Nanobody replacements against a nuclear transport factor 2 family protein

The target is a nuclear transport factor 2 family protein from Paracoccaceae, possibly one domain of it. Its site is a surface of strands and adjoining loops, with both hydrophobic and charged side chains.

Target sequence: MGYTSFFKYMADRHLEGHDALVSRNFVFPLPIFVKDKVSVIKTEQAFRVLLAEYRATLELAGLVRTDTRQILAQRQQPDGISIAVEKQYYDINDVVCGSCQVTYFATVENDRLRFHMVEYTDIKAPMPLDQISIFKAA

Starting nanobody (VHH) binder: QVQLQESGGGLVQPGGSLRLSCAASGSISNARGLGWYRQAPGKQREPVAISVGGGSTWYAEPVKGRFTISRDNAQNKVYLQMNSLKPEDTAVYYCWLRDRATSRLSWGQGTQVTVSS

Here is the predicted structure of the unmutated complex.
Amino acid sequence: MGYTSFFKYMADRHLEGHDALVSRNFVFPLPIFVKDKVSVIKTEQAFRVLLAEYRATLELAGLVRTDTRQILAQRQQPDGISIAVEKQYYDINDVVCGSCQVTYFATVENDRLRFHMVEYTDIKAPMPLDQISIFKAA
Amino acid sequence: QVQLQESGGGLVQPGGSLRLSCAASGSISNARGLGWYRQAPGKQREPVAISVGGGSTWYAEPVKGRFTISRDNAQNKVYLQMNSLKPEDTAVYYCWLRDRATSRLSWGQGTQVTVSS
């Protein structure tokens, strides 16, 4: 199963500020895991605030381009799919200014992914992710 | 891949209690997170209780004070103690585990809980 184009689409919409096109794919309350901590985002509106904060932090770090690559897609239950992607963030000089792996835990409903849980791993400096409110609490 | 199997569901009257158990085929002591989701008929699956590796817990508002998640690392089991049950708690309950080694999510098959007079 190939989802790379979909995740590239979402990353581009996020960077462009079209947060509703990203958030509509998620189910709330939404657990987000960063390291050994969880933050549960209660509403889609709260998630869009988070997306805006995340984008602002990346822009302050100089991000101008995101590269997204699917590492794994695996069915684990009758109606569930786990999809892991690697994200790399580049500045104007085409230098990596951050990276992470993100695993999305989803169901497929009417041929659409519905994300129920998100995990961030392998978060690497220099990336100001620790300045984003839910990652600060991590 | 860790396999999970729930048990302990059933029919119970309002105000009653149930203890759900989730048996894991492997160690749960190093899990990044584990917990319980539930899905009522015609509704989306929702988180109920979460336990992370550092000991922190989270509970959904409708169940706070009534439900308690716990784990037995020696027996590789996760529990959900459900007290003061209400008809709106009727759902299939799924345990889940985030595997530290693979960073993947494992789900059980679910156990039905029905709260009705």
């Amino acid at each position: 199963m190939g989802y790379t184009s979909f995740f590239k689409y979402m990353a581009d919409r996020h960077l462009e500020g079209h947060d509703a096109l990203v958030s509509r794919n998620f189910v709330f309350p939404l657990p987000i895991f960063v390291k050994d901590k969880v933050s549960v985002i209660k509403t889609e509106q709260a998630f869009r605030v988070l997306l805006a904060e995340y984008r602002a932090t990346l822009e302050l770090a100089g991000l101008v381009r995101t590269d997204t690559r699917q590492i794994l897609a695996q069915r684990q239950q009758p109606d569930g799919i786990s999809i892991a992607v690697e994200k790399q963030y580049y500045d104007i000089n085409d230098v990596v200014c951050g990276s992470c792996q993100v695993t999305y835990f989803a169901t497929v409903e009417n041929d659409r992914l519905r994300f129920h849980m998100v995990e961030y791993t392998d978060i690497k400096a220099p990336m100001p992710l620790d300045q984003i409110s839910i990652f600060k609490a991590a | 891949q860790v396999q999970l199997q729930e048990s302990g569901g059933g029919l119970v009257q309002p105000g009653g209690s149930l203890r759900l158990s989730c048996a894991a085929s492997g160690s749960i002591s190093n899990a990044r997170g584990l917990g319980w989701y539930r899905q009522a008929p015609g509704k989306q699956r929702e988180p109920v209780a979460i336990s992370v590796g550092g000991g922190s817990t989270w509970y959904a508002e409708p169940v706070k004070g009534r439900f308690t998640i716990s784990r037995d690392n020696a027996q590789n089991k996760v529990y959900l103690q459900m007290n003061s049950l209400k008809p709106e708690d009727t759902a299939v309950y799924y345990c889940w585990l985030r595997d530290r080694a693979t960073s993947r999510l494992s789900w059980g098959q679910g156990t039905q809980v029905t709260v009705s007079s």

Structures and binding changes alike come from a prediction model, not from measurement. Numbering runs sequentially along each chain and follows no antibody scheme. All replacements are in the binder, and each mutant is built on and compared with the reference, the best design so far.

Q: Binder Trp58 in CDR2 rests on target Val40, while Ser103 in CDR3 grazes target Phe105 and Glu119. Is W58F/S103F positive, negative or null for predicted affinity?

A: Negative, most likely. The mutant cannot be placed reliably on the target, so contacts offer no explanation.

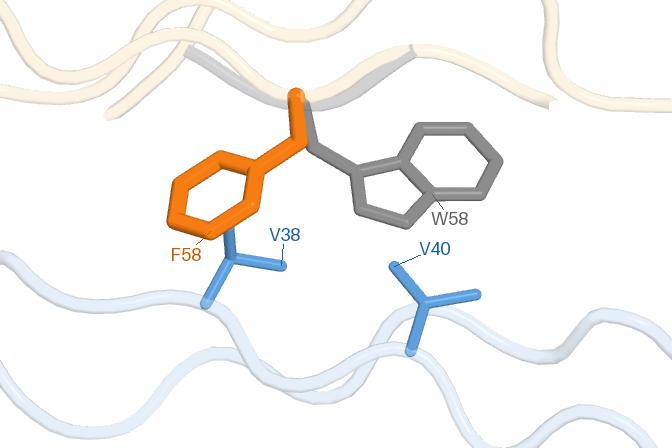
W58F is overlaid on the reference pose near target Val38 and Val40, with the old side chain gray, the new one orange and target residues blue. Each close-up shows one of several predicted models, with close polar atoms joined by dashes; the text follows the consensus of the predictions, so the two can differ.

Q: Binder Arg32 in CDR1 skims target Lys35, Asp36, Glu119 and Thr121. Binder Arg98 in CDR3 contacts target Phe33 and salt-bridges Glu119. In what direction, if any, would R32E/R98K move binding?

A: Predicted binding stays about where it is. Lys98 keeps the salt bridge and meets target Phe105, perhaps offsetting Glu32's closeness to the target's like-charged Asp36 and Glu119. Neither replacement is kept.

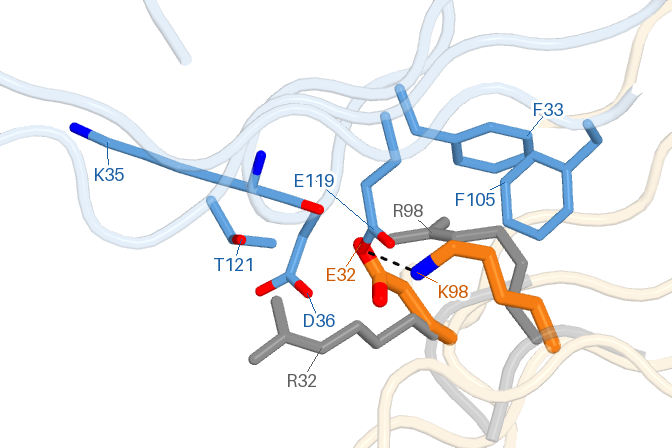
R32E/R98K is shown with target Phe33, Asp36, Phe105 and Glu119.

Q: Binder Trp58 covers target Val40, and binder Arg98 engages target Phe33 and Glu119. What happens to affinity with W58M/R98I?

A: Predicted affinity falls sharply, and no dependable pose emerges. Losing both an aromatic surface and a salt bridge may be responsible.

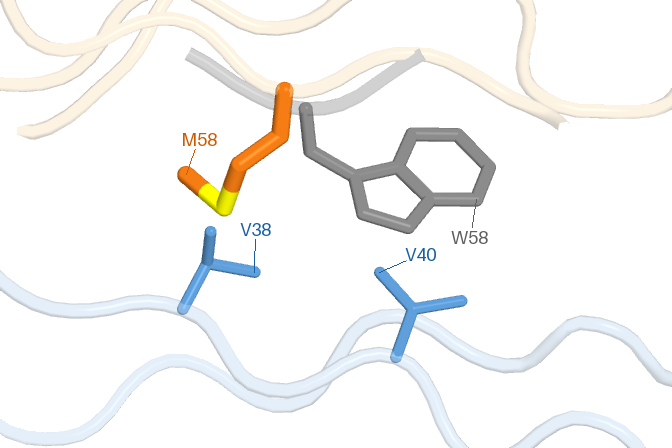
W58M is overlaid on the reference pose beside target Val38 and Val40.

Q: Binder Ile50 in CDR2 nestles against target Pro31, Phe33 and Val38, while binder Arg98 pairs with target Glu119. Does I50K/R98Y sacrifice binding strength?

A: Yes, a great deal of predicted strength is lost. The pose is uncertain, but lysine would bring a charge into a hydrophobic patch, and tyrosine cannot keep the salt bridge.

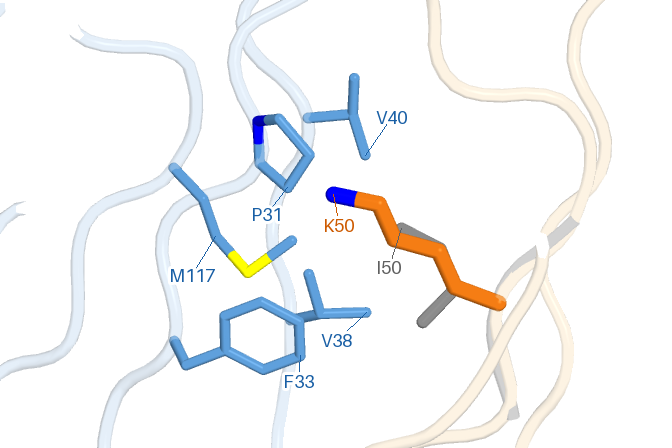
I50K is overlaid on the reference pose near target Pro31, Phe33 and Val38.

Q: Binder Ile50 occupies that same patch, and Leu105 in CDR3 lies against target Phe105 and Met117. Does I50T/L105P strengthen binding?

A: No, modelled binding gets far weaker, with no trustworthy pose. Threonine offers less hydrophobic surface and proline may distort the backbone, so either could contribute.

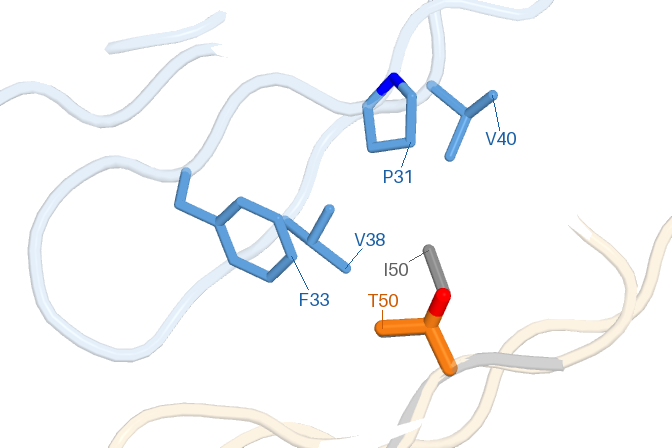
I50T is overlaid on the reference pose near target Pro31, Phe33 and Val38.

Q: Binder Ile50 contacts target Pro31, Phe33 and Val38, whereas binder Ser103 hardly reaches target Phe105 and Glu119. What does I50V/S103W do to affinity?

A: It greatly reduces predicted affinity. Valine may underfill the patch or tryptophan may crowd CDR3, but the placement is too uncertain to tell.

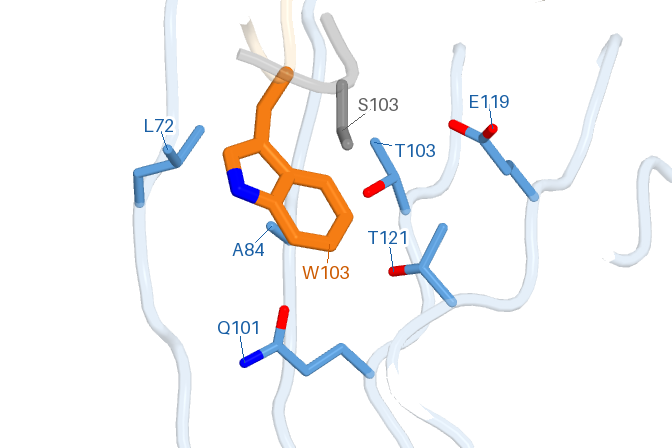
S103W is shown with target Leu72, Ala84, Gln101 and Thr103.

Q: Binder Trp58 touches target Val40, and binder Leu105 touches target Phe105 and Met117. Is W58L/L105N positive, negative or null for predicted affinity?

A: Negative, most likely. No clear pose is found, though reduced hydrophobic packing is a plausible cause. The starting design remains the reference.

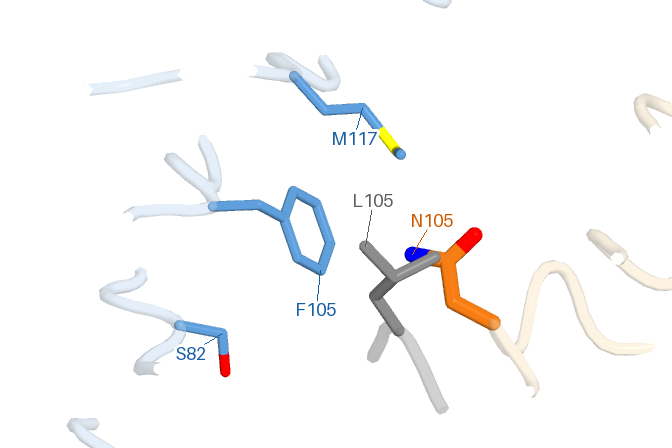
L105N is shown with target Ser82, Phe105 and Met117.

Q: In the binder's CDR3, Ser103 brushes target Phe105 and Glu119, and Ser106 has no steady contact. In what direction, if any, would S103R/S106N move binding?

A: Upward, by prediction, and this mutant becomes the reference. Arg103 lies against target Leu72 and Ala84, hydrogen-bonds to Gln101 and Thr103, and makes a backbone hydrogen bond to Ser82. Asn106 only grazes target Gln76, and binder Arg104 loses its bond to target Gln74. Arginine's long stem and polar tip seem to suit these strands, although neither replacement is tested alone.

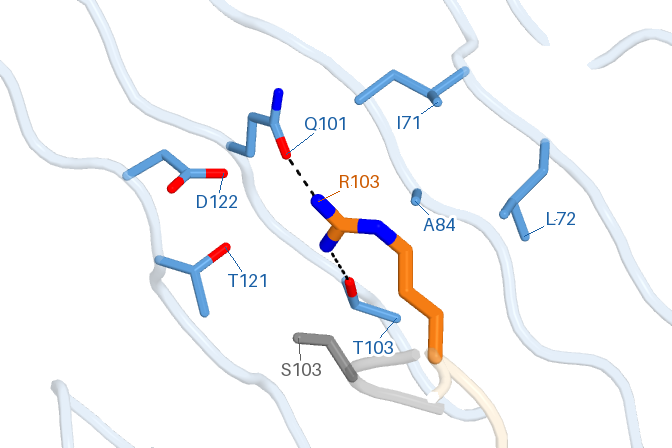
S103R is shown with target Leu72, Ala84, Gln101 and Thr103.

Q: Binder Gly53 in CDR2 has no lasting contact, while binder Arg98 now rests on target Phe105 and salt-bridges Glu119. What happens to affinity with G53S/R98L?

A: Predicted affinity rises, and both replacements join the reference. Leu98 fits against target Phe33, Phe105 and Glu119, while Ser53 skims target Asp36. Binder Thr102 gains a backbone hydrogen bond to target Gln74, though Arg103 lets go of target Leu72 and Thr103. Leucine's fit against the aromatic rings may compensate for the lost salt bridge, but Ser53 could also contribute.

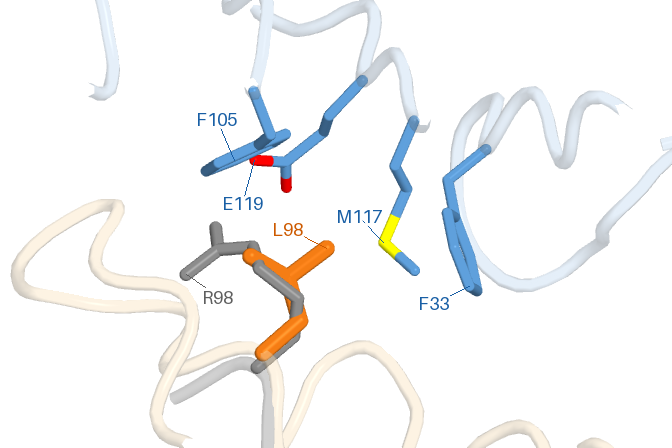
R98L is shown with target Phe33, Phe105, Met117 and Glu119.

Q: Binder Arg32 now contacts target Phe33, hydrogen-bonds to the Lys35 backbone and salt-bridges Asp36 and Glu119. Binder Leu98 meets target Phe33, Phe105 and Glu119. Does R32Y/L98V sacrifice binding strength?

A: Yes, predicted strength drops steeply. The binder shifts, with Tyr32 settling against target Phe33, Phe105 and Met117 and hydrogen-bonding to Glu119. Val98 touches target Phe105 and Met117 but misses Phe33, and binder Pro47 leaves target Pro31. Valine may be too short to hold the pose.

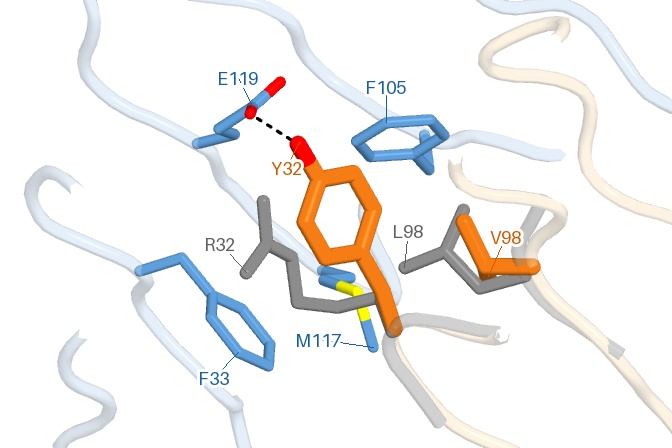
R32Y/L98V is shown in the mutant's pose with target Phe33, Phe105, Met117 and Glu119.

Q: Binder Trp96 in CDR3 leans on target Phe33 and Met117, and binder Leu98 on target Phe33, Phe105 and Glu119. Does W96M/L98N strengthen binding?

A: No, predicted binding stays about the same, and the reference stands. Met96 keeps only target Met117, and Asn98 makes glancing contacts. New hydrogen bonds may compensate, from binder Arg32 to the target Tyr120 backbone and from binder Arg103 to target Thr103.

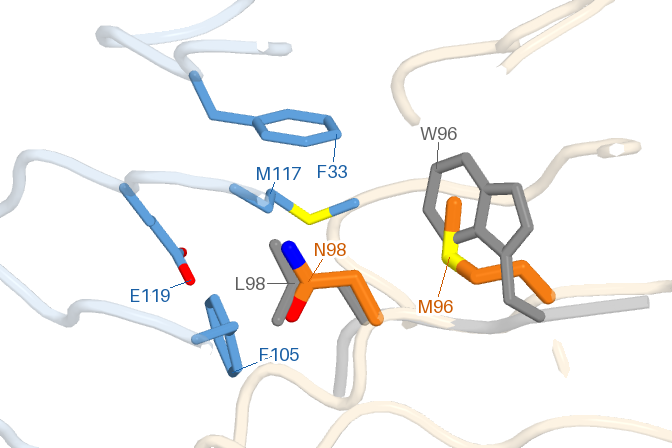
W96M/L98N is shown with target Phe33, Phe105, Met117 and Glu119.

Q: Binder Arg32 pairs with target Asp36 and Glu119, while binder Leu98 sits against target Phe33 and Phe105. What does R32W/L98Y do to affinity?

A: It reduces predicted affinity. Trp32 retains only target Phe33, while Tyr98 contacts target Phe105 and hydrogen-bonds to Glu119. Arg32's salt bridges vanish, as does one from binder Arg103 to target Asp122. These losses probably outweigh a new bridge from binder Arg100 to target Glu119.

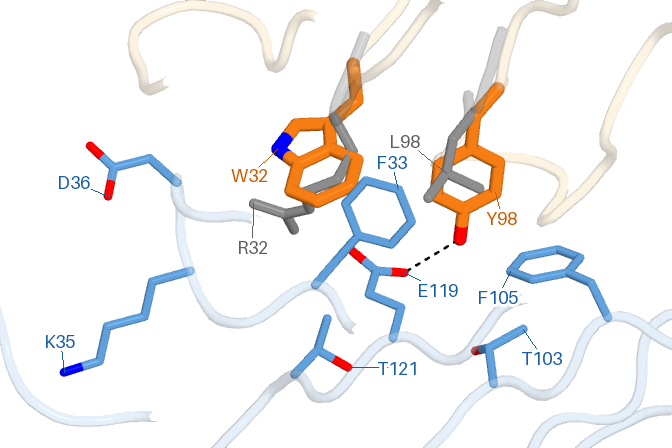
R32W/L98Y is shown with target Phe33, Asp36, Phe105 and Glu119.

Q: Binder Arg32 bridges target Asp36 and Glu119, and Val52 in CDR2 lies along target Asp36, Lys37 and Val38. Is R32E/V52Y positive, negative or null for predicted affinity?

A: Strongly negative, most likely. The pose moves, Glu32 merely brushes target Lys35, and Tyr52 keeps only target Val38. CDR3 loses bonds to target Gln74, Ser82 and Asp122. R32E is tolerated earlier alongside R98K, but here it removes established salt bridges, which may explain the difference. Tyrosine's bulk could also matter.

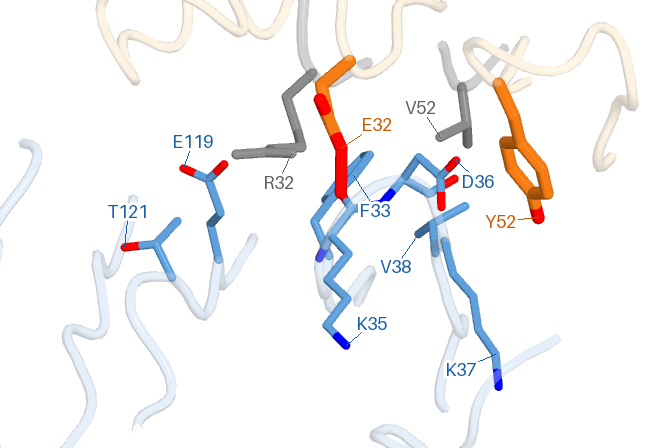
R32E/V52Y is shown with target Lys35, Asp36, Val38 and Glu119.

Q: Binder Ser53 grazes target Asp36, and binder Leu98 contacts target Phe33, Phe105 and Glu119. In what direction, if any, would S53I/L98V move binding?

A: Far downward, by prediction. The binder shifts, with Ile53 on target Phe33 and Val98 on target Phe105 and Met117. Binder Pro47 again leaves target Pro31, and this resemblance to R32Y/L98V suggests the shared valine as a cause.

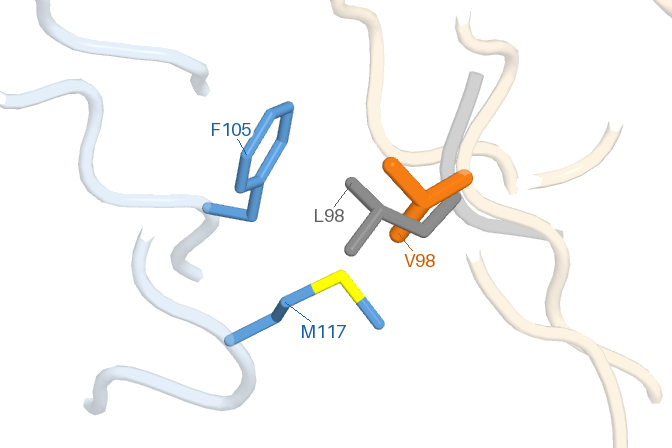
L98V is shown in the mutant's pose with target Phe105 and Met117.

Q: Binder Val52 touches target Asp36, Lys37 and Val38, while binder Arg103 bonds with target Ser82, Gln101 and Asp122. What happens to affinity with V52G/R103G?

A: Predicted affinity falls heavily. Gly52 has no steady contact, Gly103 only skims target Phe105 and Glu119, and binder Thr102 loses its bond to target Gln74. Removing both side chains probably costs contacts and loosens the loops.

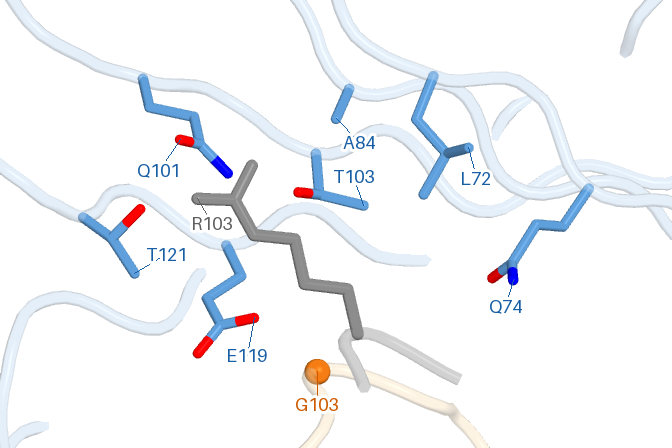
R103G is shown with target Gln74, Gln101, Thr103 and Glu119.

Q: Binder Arg32 engages target Phe33, Lys35, Asp36 and Glu119, and binder Leu98 meets target Phe33, Phe105 and Glu119. Does R32Y/L98I sacrifice binding strength?

A: No, predicted strength is roughly preserved, and the reference is unchanged. Tyr32 forgoes the salt bridges but keeps the packing and the bond to the target Lys35 backbone. Ile98 reaches both target phenylalanines. This mutant differs from R32Y/L98V only at position 98, so isoleucine outperforms valine here, probably through its extra reach.

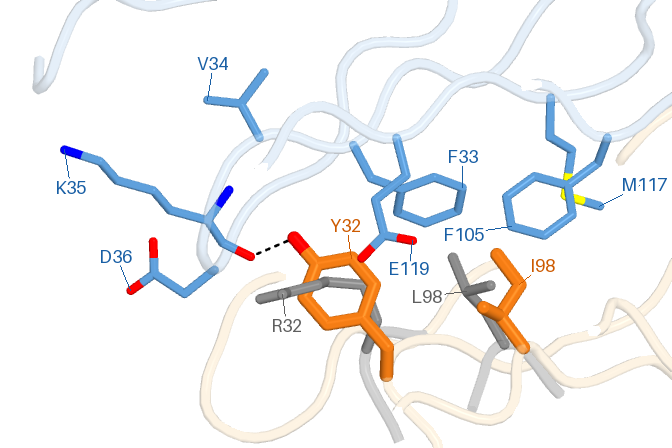
R32Y/L98I is shown with target Phe33, Lys35, Phe105 and Glu119.

The best design overall carries G53S/R98L/S103R/S106N. It is predicted to bind far better than the start, with a confidently modelled interface.

Final sequence: QVQLQESGGGLVQPGGSLRLSCAASGSISNARGLGWYRQAPGKQREPVAISVSGGSTWYAEPVKGRFTISRDNAQNKVYLQMNSLKPEDTAVYYCWLLDRATRRLNWGQGTQVTVSS

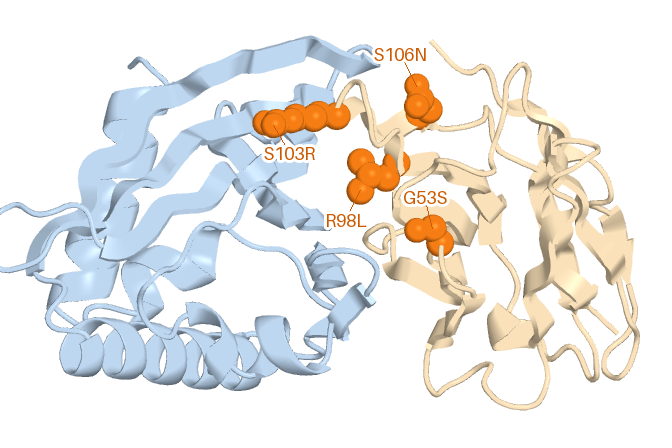
The whole final complex shows the target in pale blue, the binder in pale orange and the G53S/R98L/S103R/S106N side chains as orange spheres.

The predictions favor a hydrophobic center. Binder Ile50, Trp96, Leu98 and Leu105 cover target Pro31, Phe33, Val38, Phe105 and Met117, with binder Val52 and Trp58 alongside. In the framework, Tyr37 and Trp107 engage target His116, and Pro47 meets target Pro29 and Pro31. Leucine suits binder position 98, while isoleucine and asparagine are tolerated in particular combinations.

Around that center, they favor long side chains that can both pack and hydrogen-bond. Binder Arg103 reaches target Gln101 and Asp122, while binder Arg32 engages the target Lys35 backbone, Asp36 and Glu119. Tyrosine can stand in at 32 alongside Ile98, so the charge there appears dispensable.

The clearest thing to avoid is valine at binder position 98. Mutants also fare worse with smaller or charged residues at 50, smaller ones at 58, proline or asparagine at 105, or glycine or aromatics at 52 and 103. These cautions are less certain, because each comes from paired replacements.